# Side-chain swaps in a minibinder against a DUF3052 domain-containing protein

The starting design is a 68-residue minibinder with two helices joined by a loop, and it has no reliably predicted position on its target, a DUF3052 domain-containing protein from an Anaerolineae bacterium. All structures and binding effects described here are computed, not measured in a laboratory.

Target: MAETTLASKLYLKPGYHAATINAPQSYLPLLGDLPTGTTLADHLNAAPYDFIQLFVHHKADLDTLAPKVMAALKPGGTLWFSYPKKTGAIPTDITRDIGWETVTALGWGGVRQVSIDATWSALQFKPESAVKRKSSQ

Starting binder: SPAEARLASLLPMMLEMFDEYERRRRRREEAGESPESPEAVADEAFLRNLIRLYAATQRRYARVARSQ

The predicted pose of the binder on its target:
């Protein structure tokens, strides 16, 4: 019996104002029922968000969109970038370790990875101050 | 330096985001929309976050450039 949902793994919590950007059509069924009181937009136009997940295929798109999603996120909000797995069919130049130079230059560090499905991974980022002791020496 | 170059390229992008905000605000004003509408309130919050992000990026750029 599964006791952990995908929403739970991604820290999508009750009452959140959330957005998923550029998600594949298969994603919403995979999330299933949202936590009580949570709304989920597919755009960044409505108020700052508690939670944003951005799907990207290539580093160029990540570099362009990362500042925009960061500006749309509430201070302390949850930020995920989803990218294709190396073993999947979708071409990508992003890996767990490669492609994040713009995000890290903006002062954010990767803190947790979650598998979405056979095709997509998600990597959570937080401001370096929230990571506290990022060992980048 | 690569980090310096990346930060330098992001600043003009953020200025374009400020310009887009100003265009949205002007359109709402010309349309007679209330500054308290949900859309206007959301854009003010977005602006506040963009100001913080821009300032942090400028500070990080200056720090990286100085360490060169």
């Amino acid at each position: 019996m599964a006791e952990t949902t995908l929403a739970s793994k991604l820290y999508l919590k009750p009452g959140y104002h959330a957005a998923t950007i550029n998600a594949p059509q298969s994603y919403l069924p995979l999330l299933g029922d949202l936590p009580t009181g949570t709304t989920l937009a597919d755009h960044l136009n409505a108020a700052p968000y508690d939670f944003i997940q951005l799907f990207v295929h290539h580093k160029a798109d990540l570099d362009t969109l990362a500042p925009k999603v960061m500006a749309a996120l509430k201070p302390g909000g949850t930020l995920w970038f989803s990218y294709p797995k190396k073993t999947g069919a979708i071409p990508t130049d992003i890996t767990r370790d490669i492609g994040w130079e713009t995000v890290t230059a903006l002062g954010w560090g990767g803190v947790r990875q979650v598998s979405i499905d056979a095709t997509w991974s998600a990597l959570q980022f937080k401001p370096e101050s929230a990571v506290k002791r990022k060992s980048s020496q | 330096s690569p980090a310096e170059a990346r930060l330098a390229s992001l600043l003009p992008m953020m200025l374009e985001m400020f310009d887009e905000y100003e265009r949205r605000r002007r359109r709402r004003e010309e349309a007679g929309e209330s500054p308290e509408s949900p859309e206007a309130v959301a854009d003010e919050a977005f602006l506040r976050n963009l100001i913080r992000l821009y300032a942090a990026t400028q500070r990080r750029y200056a720090r990286v450039a100085r360490s060169q």

Each candidate carries swaps in the binder and is compared with the parent, the best design up to that point.

## 1. Positions 13 and 33

The candidate p.Met13Ala + p.Glu33Ala is a poorer predicted binder than the starting design. It shortens a side chain in helix 1 and removes a charge from the loop. Neither design docks convincingly, so contacts cannot explain the decline.

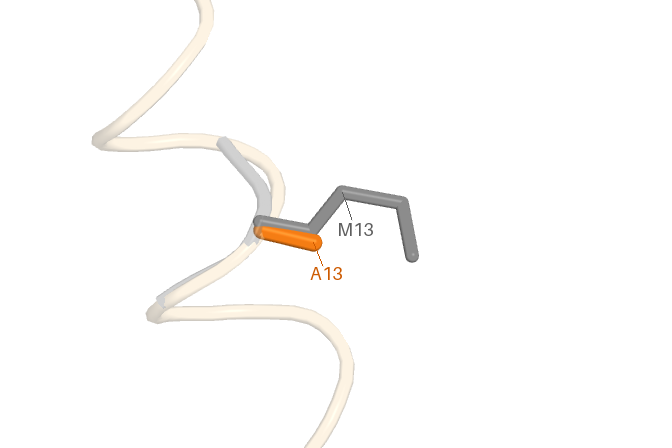
The p.Met13Ala site, with the parent overlaid on the new pose and no target residue close enough to draw; close-ups show old side chains in gray, new ones in orange and target residues in blue. Each close-up shows one of several predicted models, with close polar atoms joined by dashes; some don't hold up in repeat predictions, and the text doesn't count them.

## 2. Positions 10 and 53

With p.Leu10Trp + p.Leu53Ile, the modelled interaction gets weaker. Helix 1 gains a bulky ring and helix 2 a side chain that branches close to the backbone. Placement stays uncertain, leaving the cause unresolved.

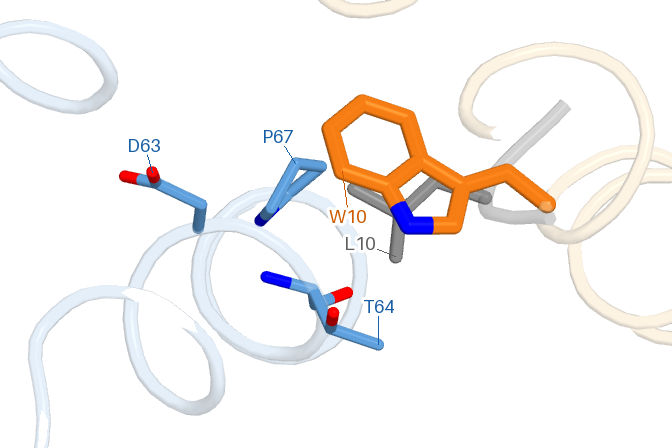
p.Leu10Trp near target Asp63, Thr64 and Pro67, with the parent overlaid on the new pose.

## 3. Positions 42 and 49

The pair p.Ala42Glu + p.Asn49Ala is expected to reduce affinity. It adds a charge and removes an amide in helix 2, again with no dependable interface to interpret. The starting design remains the parent.

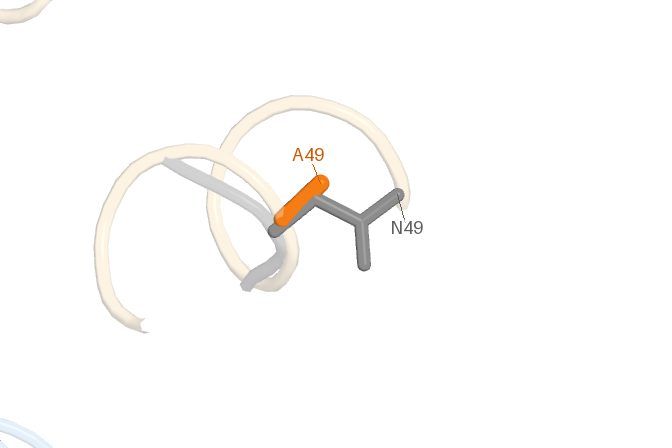
p.Asn49Ala, with the parent overlaid on the new pose and no target residue in range.

## 4. Positions 12 and 65

With p.Pro12Ala + p.Ala65Leu, the modelled interaction gets much stronger, and this candidate becomes the parent. The binder now adopts a defined position, although neither new residue consistently touches the target. Proline lacks the backbone NH that helices use for hydrogen bonding, so alanine may regularize helix 1 and align its binding face. Leu65, near the end of helix 2, could also contribute, and the two swaps are not tested separately.

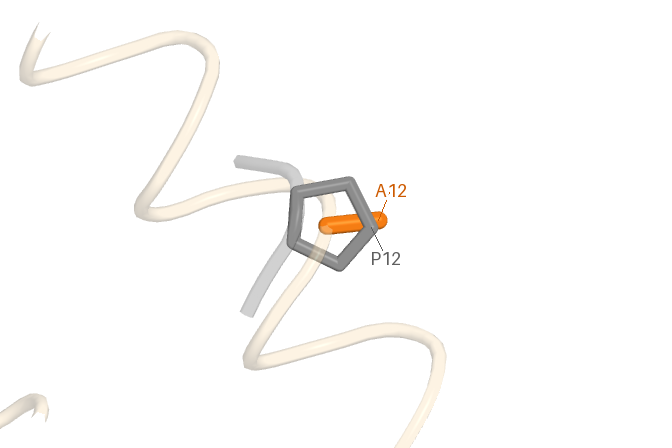
p.Pro12Ala, with no target residue near enough to draw.

## 5. Positions 7 and 13

The candidate p.Leu7Phe + p.Met13Gln is a far poorer predicted binder. In the parent's helix 1, Leu7 grazes target Ala105 and Met13 rests against target Thr64 and Pro67. After the swaps, the binder has no settled position. A polar glutamine may suit the nonpolar proline ring poorly, though this pair alone cannot establish that.

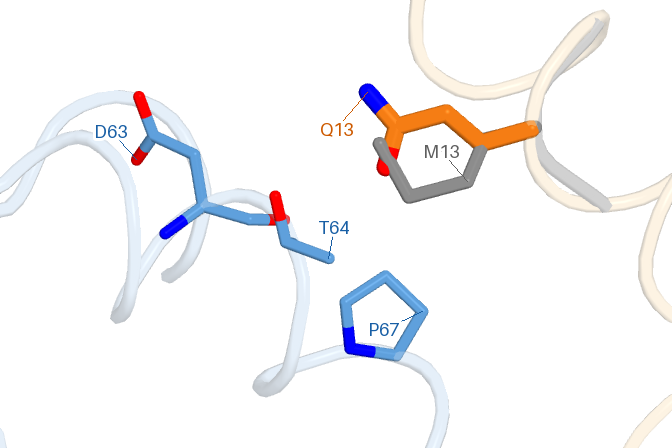
p.Met13Gln overlaid on the parent's pose, near target Asp63, Thr64 and Pro67.

## 6. Positions 42 and 45

Combining p.Ala42Phe + p.Ala45Lys is expected to reduce affinity sharply. In the parent, Ala42 lies against target Ala46 and Ala47, and Ala45 against target Pro48. The candidate no longer docks reliably, suggesting that helix 2 passes too close to this target loop to accommodate one or both larger side chains.

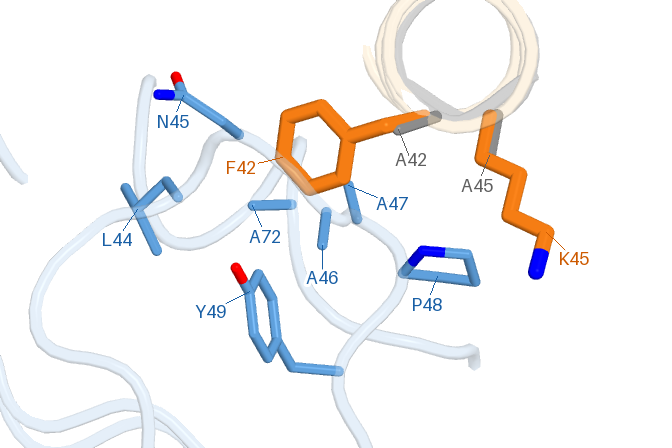
p.Ala42Phe + p.Ala45Lys overlaid on the parent's pose, beside target Leu44 through Tyr49 and Ala72.

## 7. Positions 7, 46 and 56

The modelled interaction gets stronger with p.Leu7Phe + p.Phe46Ile + p.Ala56Glu, and all three are carried forward. Phe7 makes fuller contact with target Ala105 than leucine does. Position 46 shifts from target Ala71 and Ala72 to target Ala47, while Glu56 brushes target Leu106, where alanine has no lasting contact. The gain belongs to the set, but it shows that Phe7 is tolerated and points to Gln13 as the likelier problem in candidate 5.

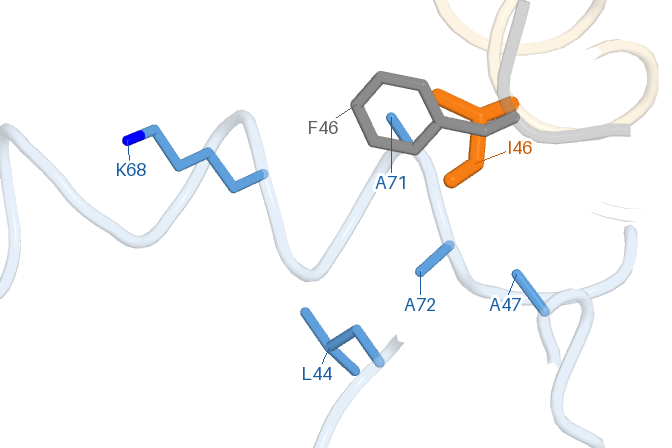
p.Phe46Ile among target Leu44, Ala47, Lys68, Ala71 and Ala72.

## 8. Position 46

The reversal p.Ile46Phe gives a poorer predicted binder. The ring meets target Ala71, replacing isoleucine's contact with target Ala47. This single swap supports a contribution from Ile46 to the preceding gain, perhaps because its compact shape fits better between the target's loop and helix.

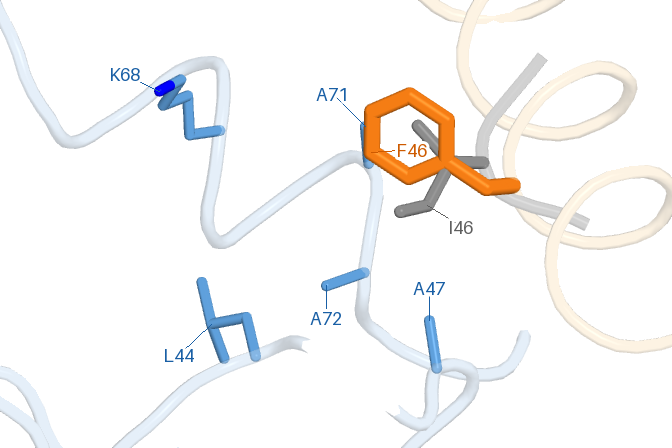
p.Ile46Phe among target Leu44, Ala47, Lys68, Ala71 and Ala72.

## 9. Position 14

Predicted affinity is essentially unchanged by p.Met14Ile. Methionine in helix 1 sits against target Leu106, which the shorter isoleucine only skims. The position appears to tolerate a looser hydrophobic contact, and the parent keeps Met14.

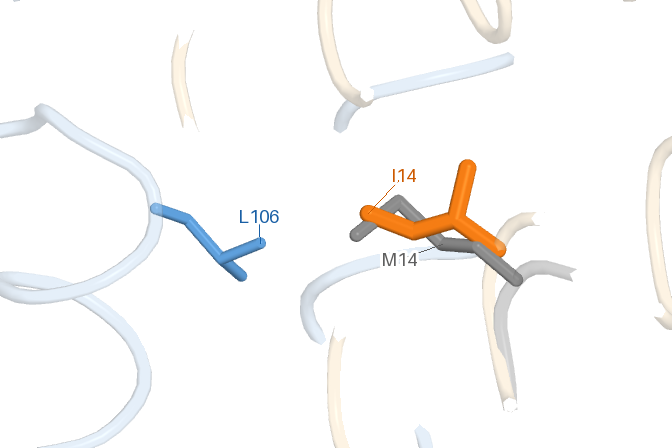
p.Met14Ile beside target Leu106.

## 10. Positions 13 and 15

With p.Met13Ile + p.Leu15Ala, the modelled interaction stays about the same. Ile13 keeps methionine's contact with target Pro67 but loses target Thr64, and neither residue at position 15 steadily engages the target. Nonpolar cover for the proline may be enough to maintain this patch. Neither swap is retained.

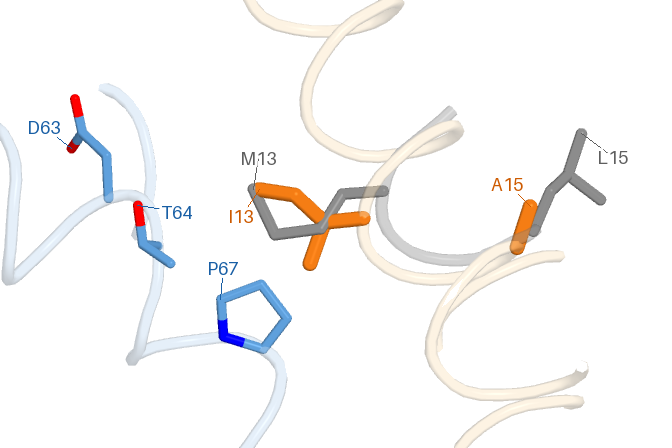
p.Met13Ile + p.Leu15Ala, with target Asp63, Thr64 and Pro67.

## 11. Positions 45, 49 and 52

The candidate p.Ala45Leu + p.Asn49Ala + p.Arg52Tyr is a much poorer predicted binder. In the parent, Asn49 lies against target Ala71 and hydrogen-bonds to the backbone of target Ala71 and Leu73. Ala45 meets target Pro48, and Arg52 lightly touches target Pro75.

The candidate sits differently, with none of the three positions in steady contact. Alanine cannot replace the amide's hydrogen bonds and leucine may crowd the target loop, but the individual effects are unresolved.

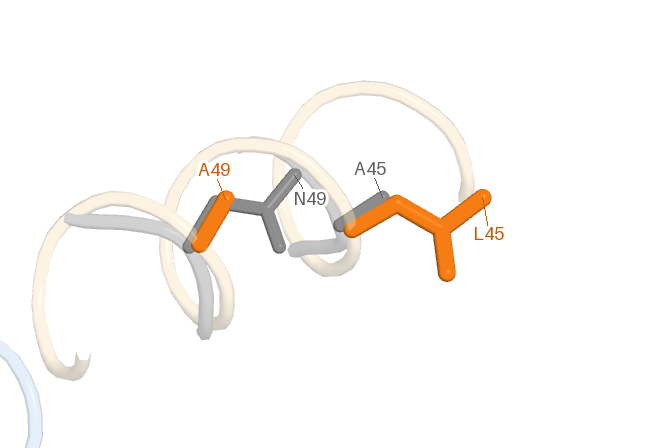
p.Asn49Ala + p.Ala45Leu, with the parent overlaid on the new pose and no target residue in range.

## 12. Position 13

The swap p.Met13Phe is expected to enhance affinity, and the candidate becomes the parent. Phenylalanine preserves the contacts with target Thr64 and Pro67 and adds target Lys68. Its broad ring probably covers more of this target helix, as aromatic faces pair well with proline and with lysine's hydrocarbon stem. That reading fits the tolerance of isoleucine and the decline of the candidate carrying glutamine.

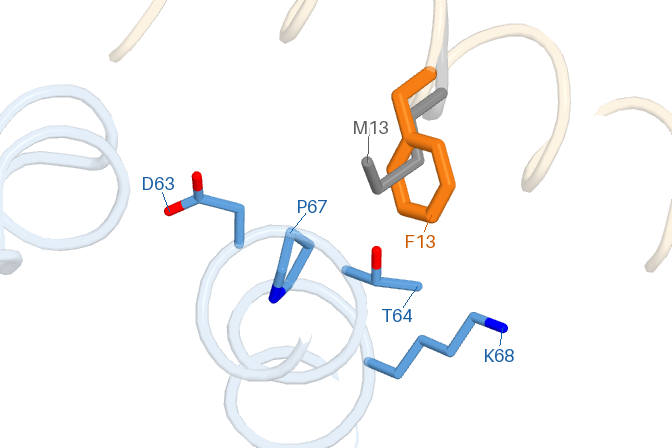
p.Met13Phe beside target Asp63, Thr64, Pro67 and Lys68.

## 13. Position 7

With p.Phe7Ile, the modelled interaction gets weaker. Close contact with target Ala105 dwindles to a glancing one, like that of the original leucine. The longer reach of the ring probably helps it cover this small target side chain.

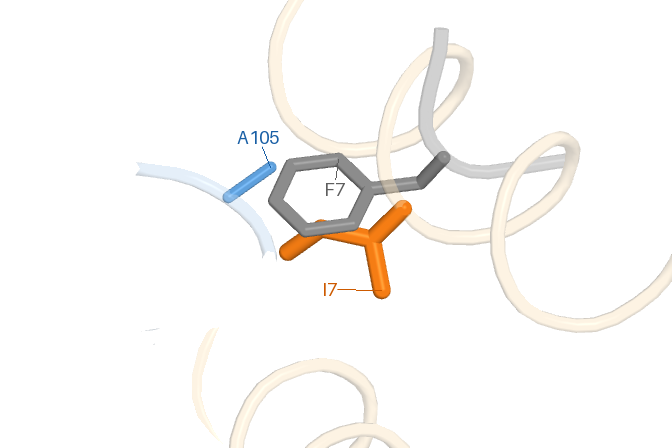
p.Phe7Ile beside target Ala105.

## 14. Position 56

The swap p.Glu56Asn is expected to reduce affinity. Glutamate only brushes target Leu106 and Gly107, whereas asparagine hydrogen-bonds to the backbone of target Leu106. Binder Arg60 also gains hydrogen bonds to the backbone of target Thr104 and Ala105, but binder Leu53 loses contact with target Ala71. The new polar contacts may not compensate for that lost hydrophobic packing.

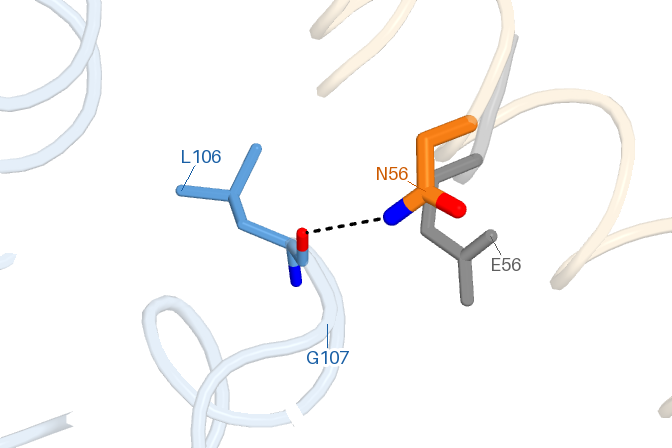
p.Glu56Asn beside target Leu106 and Gly107.

## 15. Position 56

A far poorer predicted binder results from p.Glu56Trp. Glutamate's light contact with target Leu106 and Gly107 gives way to an uncertain placement of the whole binder. The large indole may not fit here, and it also removes the negative charge.

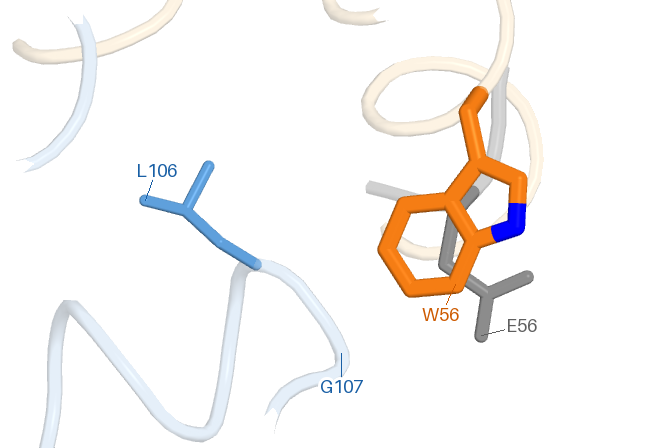
p.Glu56Trp with target Leu106 and Gly107.

## 16. Position 60

The modelled interaction gets much weaker with p.Arg60Leu. Arginine in helix 2 lies against target Gly107 and forms a salt bridge with target Glu128. Leucine offers neither the charge nor the reach, which probably explains why the candidate finds no dependable position.

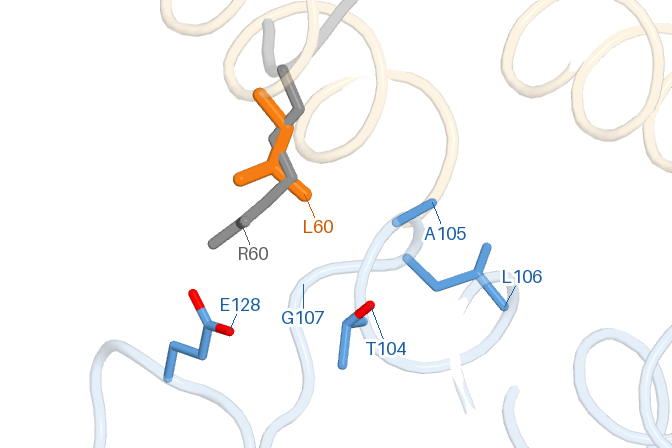
p.Arg60Leu overlaid on the parent's pose, near target Thr104 through Gly107 and Glu128.

## 17. Position 56

The charge reversal p.Glu56Lys is expected to reduce affinity greatly. Reliable docking is lost, which glutamate's slight contacts with target Leu106 and Gly107 do not readily explain. Glu56 lies one helical turn from binder Arg60 and might help orient it, whereas lysine would repel it. This inference fits all three replacements of the glutamate.

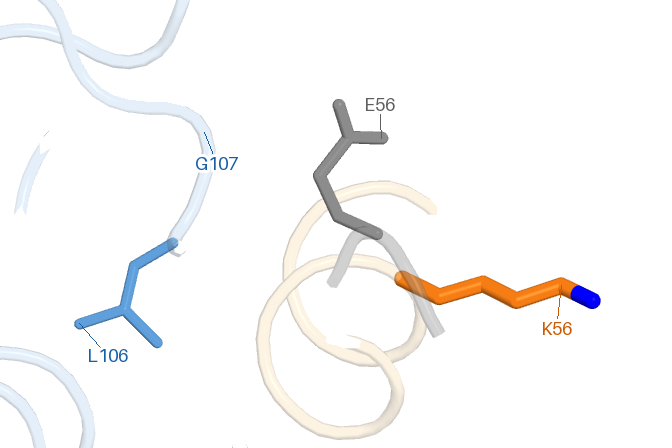
p.Glu56Lys with target Leu106 and Gly107.

## The final design and what the target favors

Candidate 12 is the best overall, carrying p.Leu7Phe + p.Pro12Ala + p.Met13Phe + p.Phe46Ile + p.Ala56Glu + p.Ala65Leu. It is a far better predicted binder than the start, with a confidently modelled interface.

Final binder: SPAEARFASLLAFMLEMFDEYERRRRRREEAGESPESPEAVADEAILRNLIRLYAETQRRYARVLRSQ

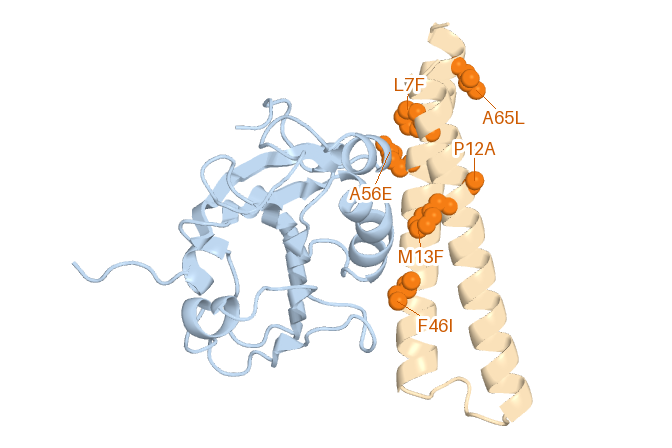
The final complex, with the target in pale blue, the binder in pale orange and side chains that differ from the start as orange spheres.

On helix 1, the predictions favor a hydrophobic face with aromatic rings at Phe7, against target Ala105, and Phe13, against target Thr64, Pro67 and Lys68. Binder Leu10 and Met14 cover target Leu106, with isoleucine tolerated at 14. Binder Met17 meets target Pro67 and Lys68, and Arg6 rests against target Glu101. Away from the interface, Ala12 and Leu65 are favored as a pair.

On helix 2, the predictions favor small alanines at 42 and 45 beside the target loop. Aliphatic Ile46, Leu50 and Leu53 surround target Ala71, and the Asn49 amide bonds to the target backbone. Arg60 supplies the positive charge for target Glu128, with acidic Glu56 nearby.

The predictions disfavor isoleucine at 7, phenylalanine at 46, asparagine, tryptophan or lysine at 56, and leucine at 60. Glutamine at 13, bulk at 42 or 45 and loss of Asn49 also appear worth avoiding, although that evidence comes only from combined swaps.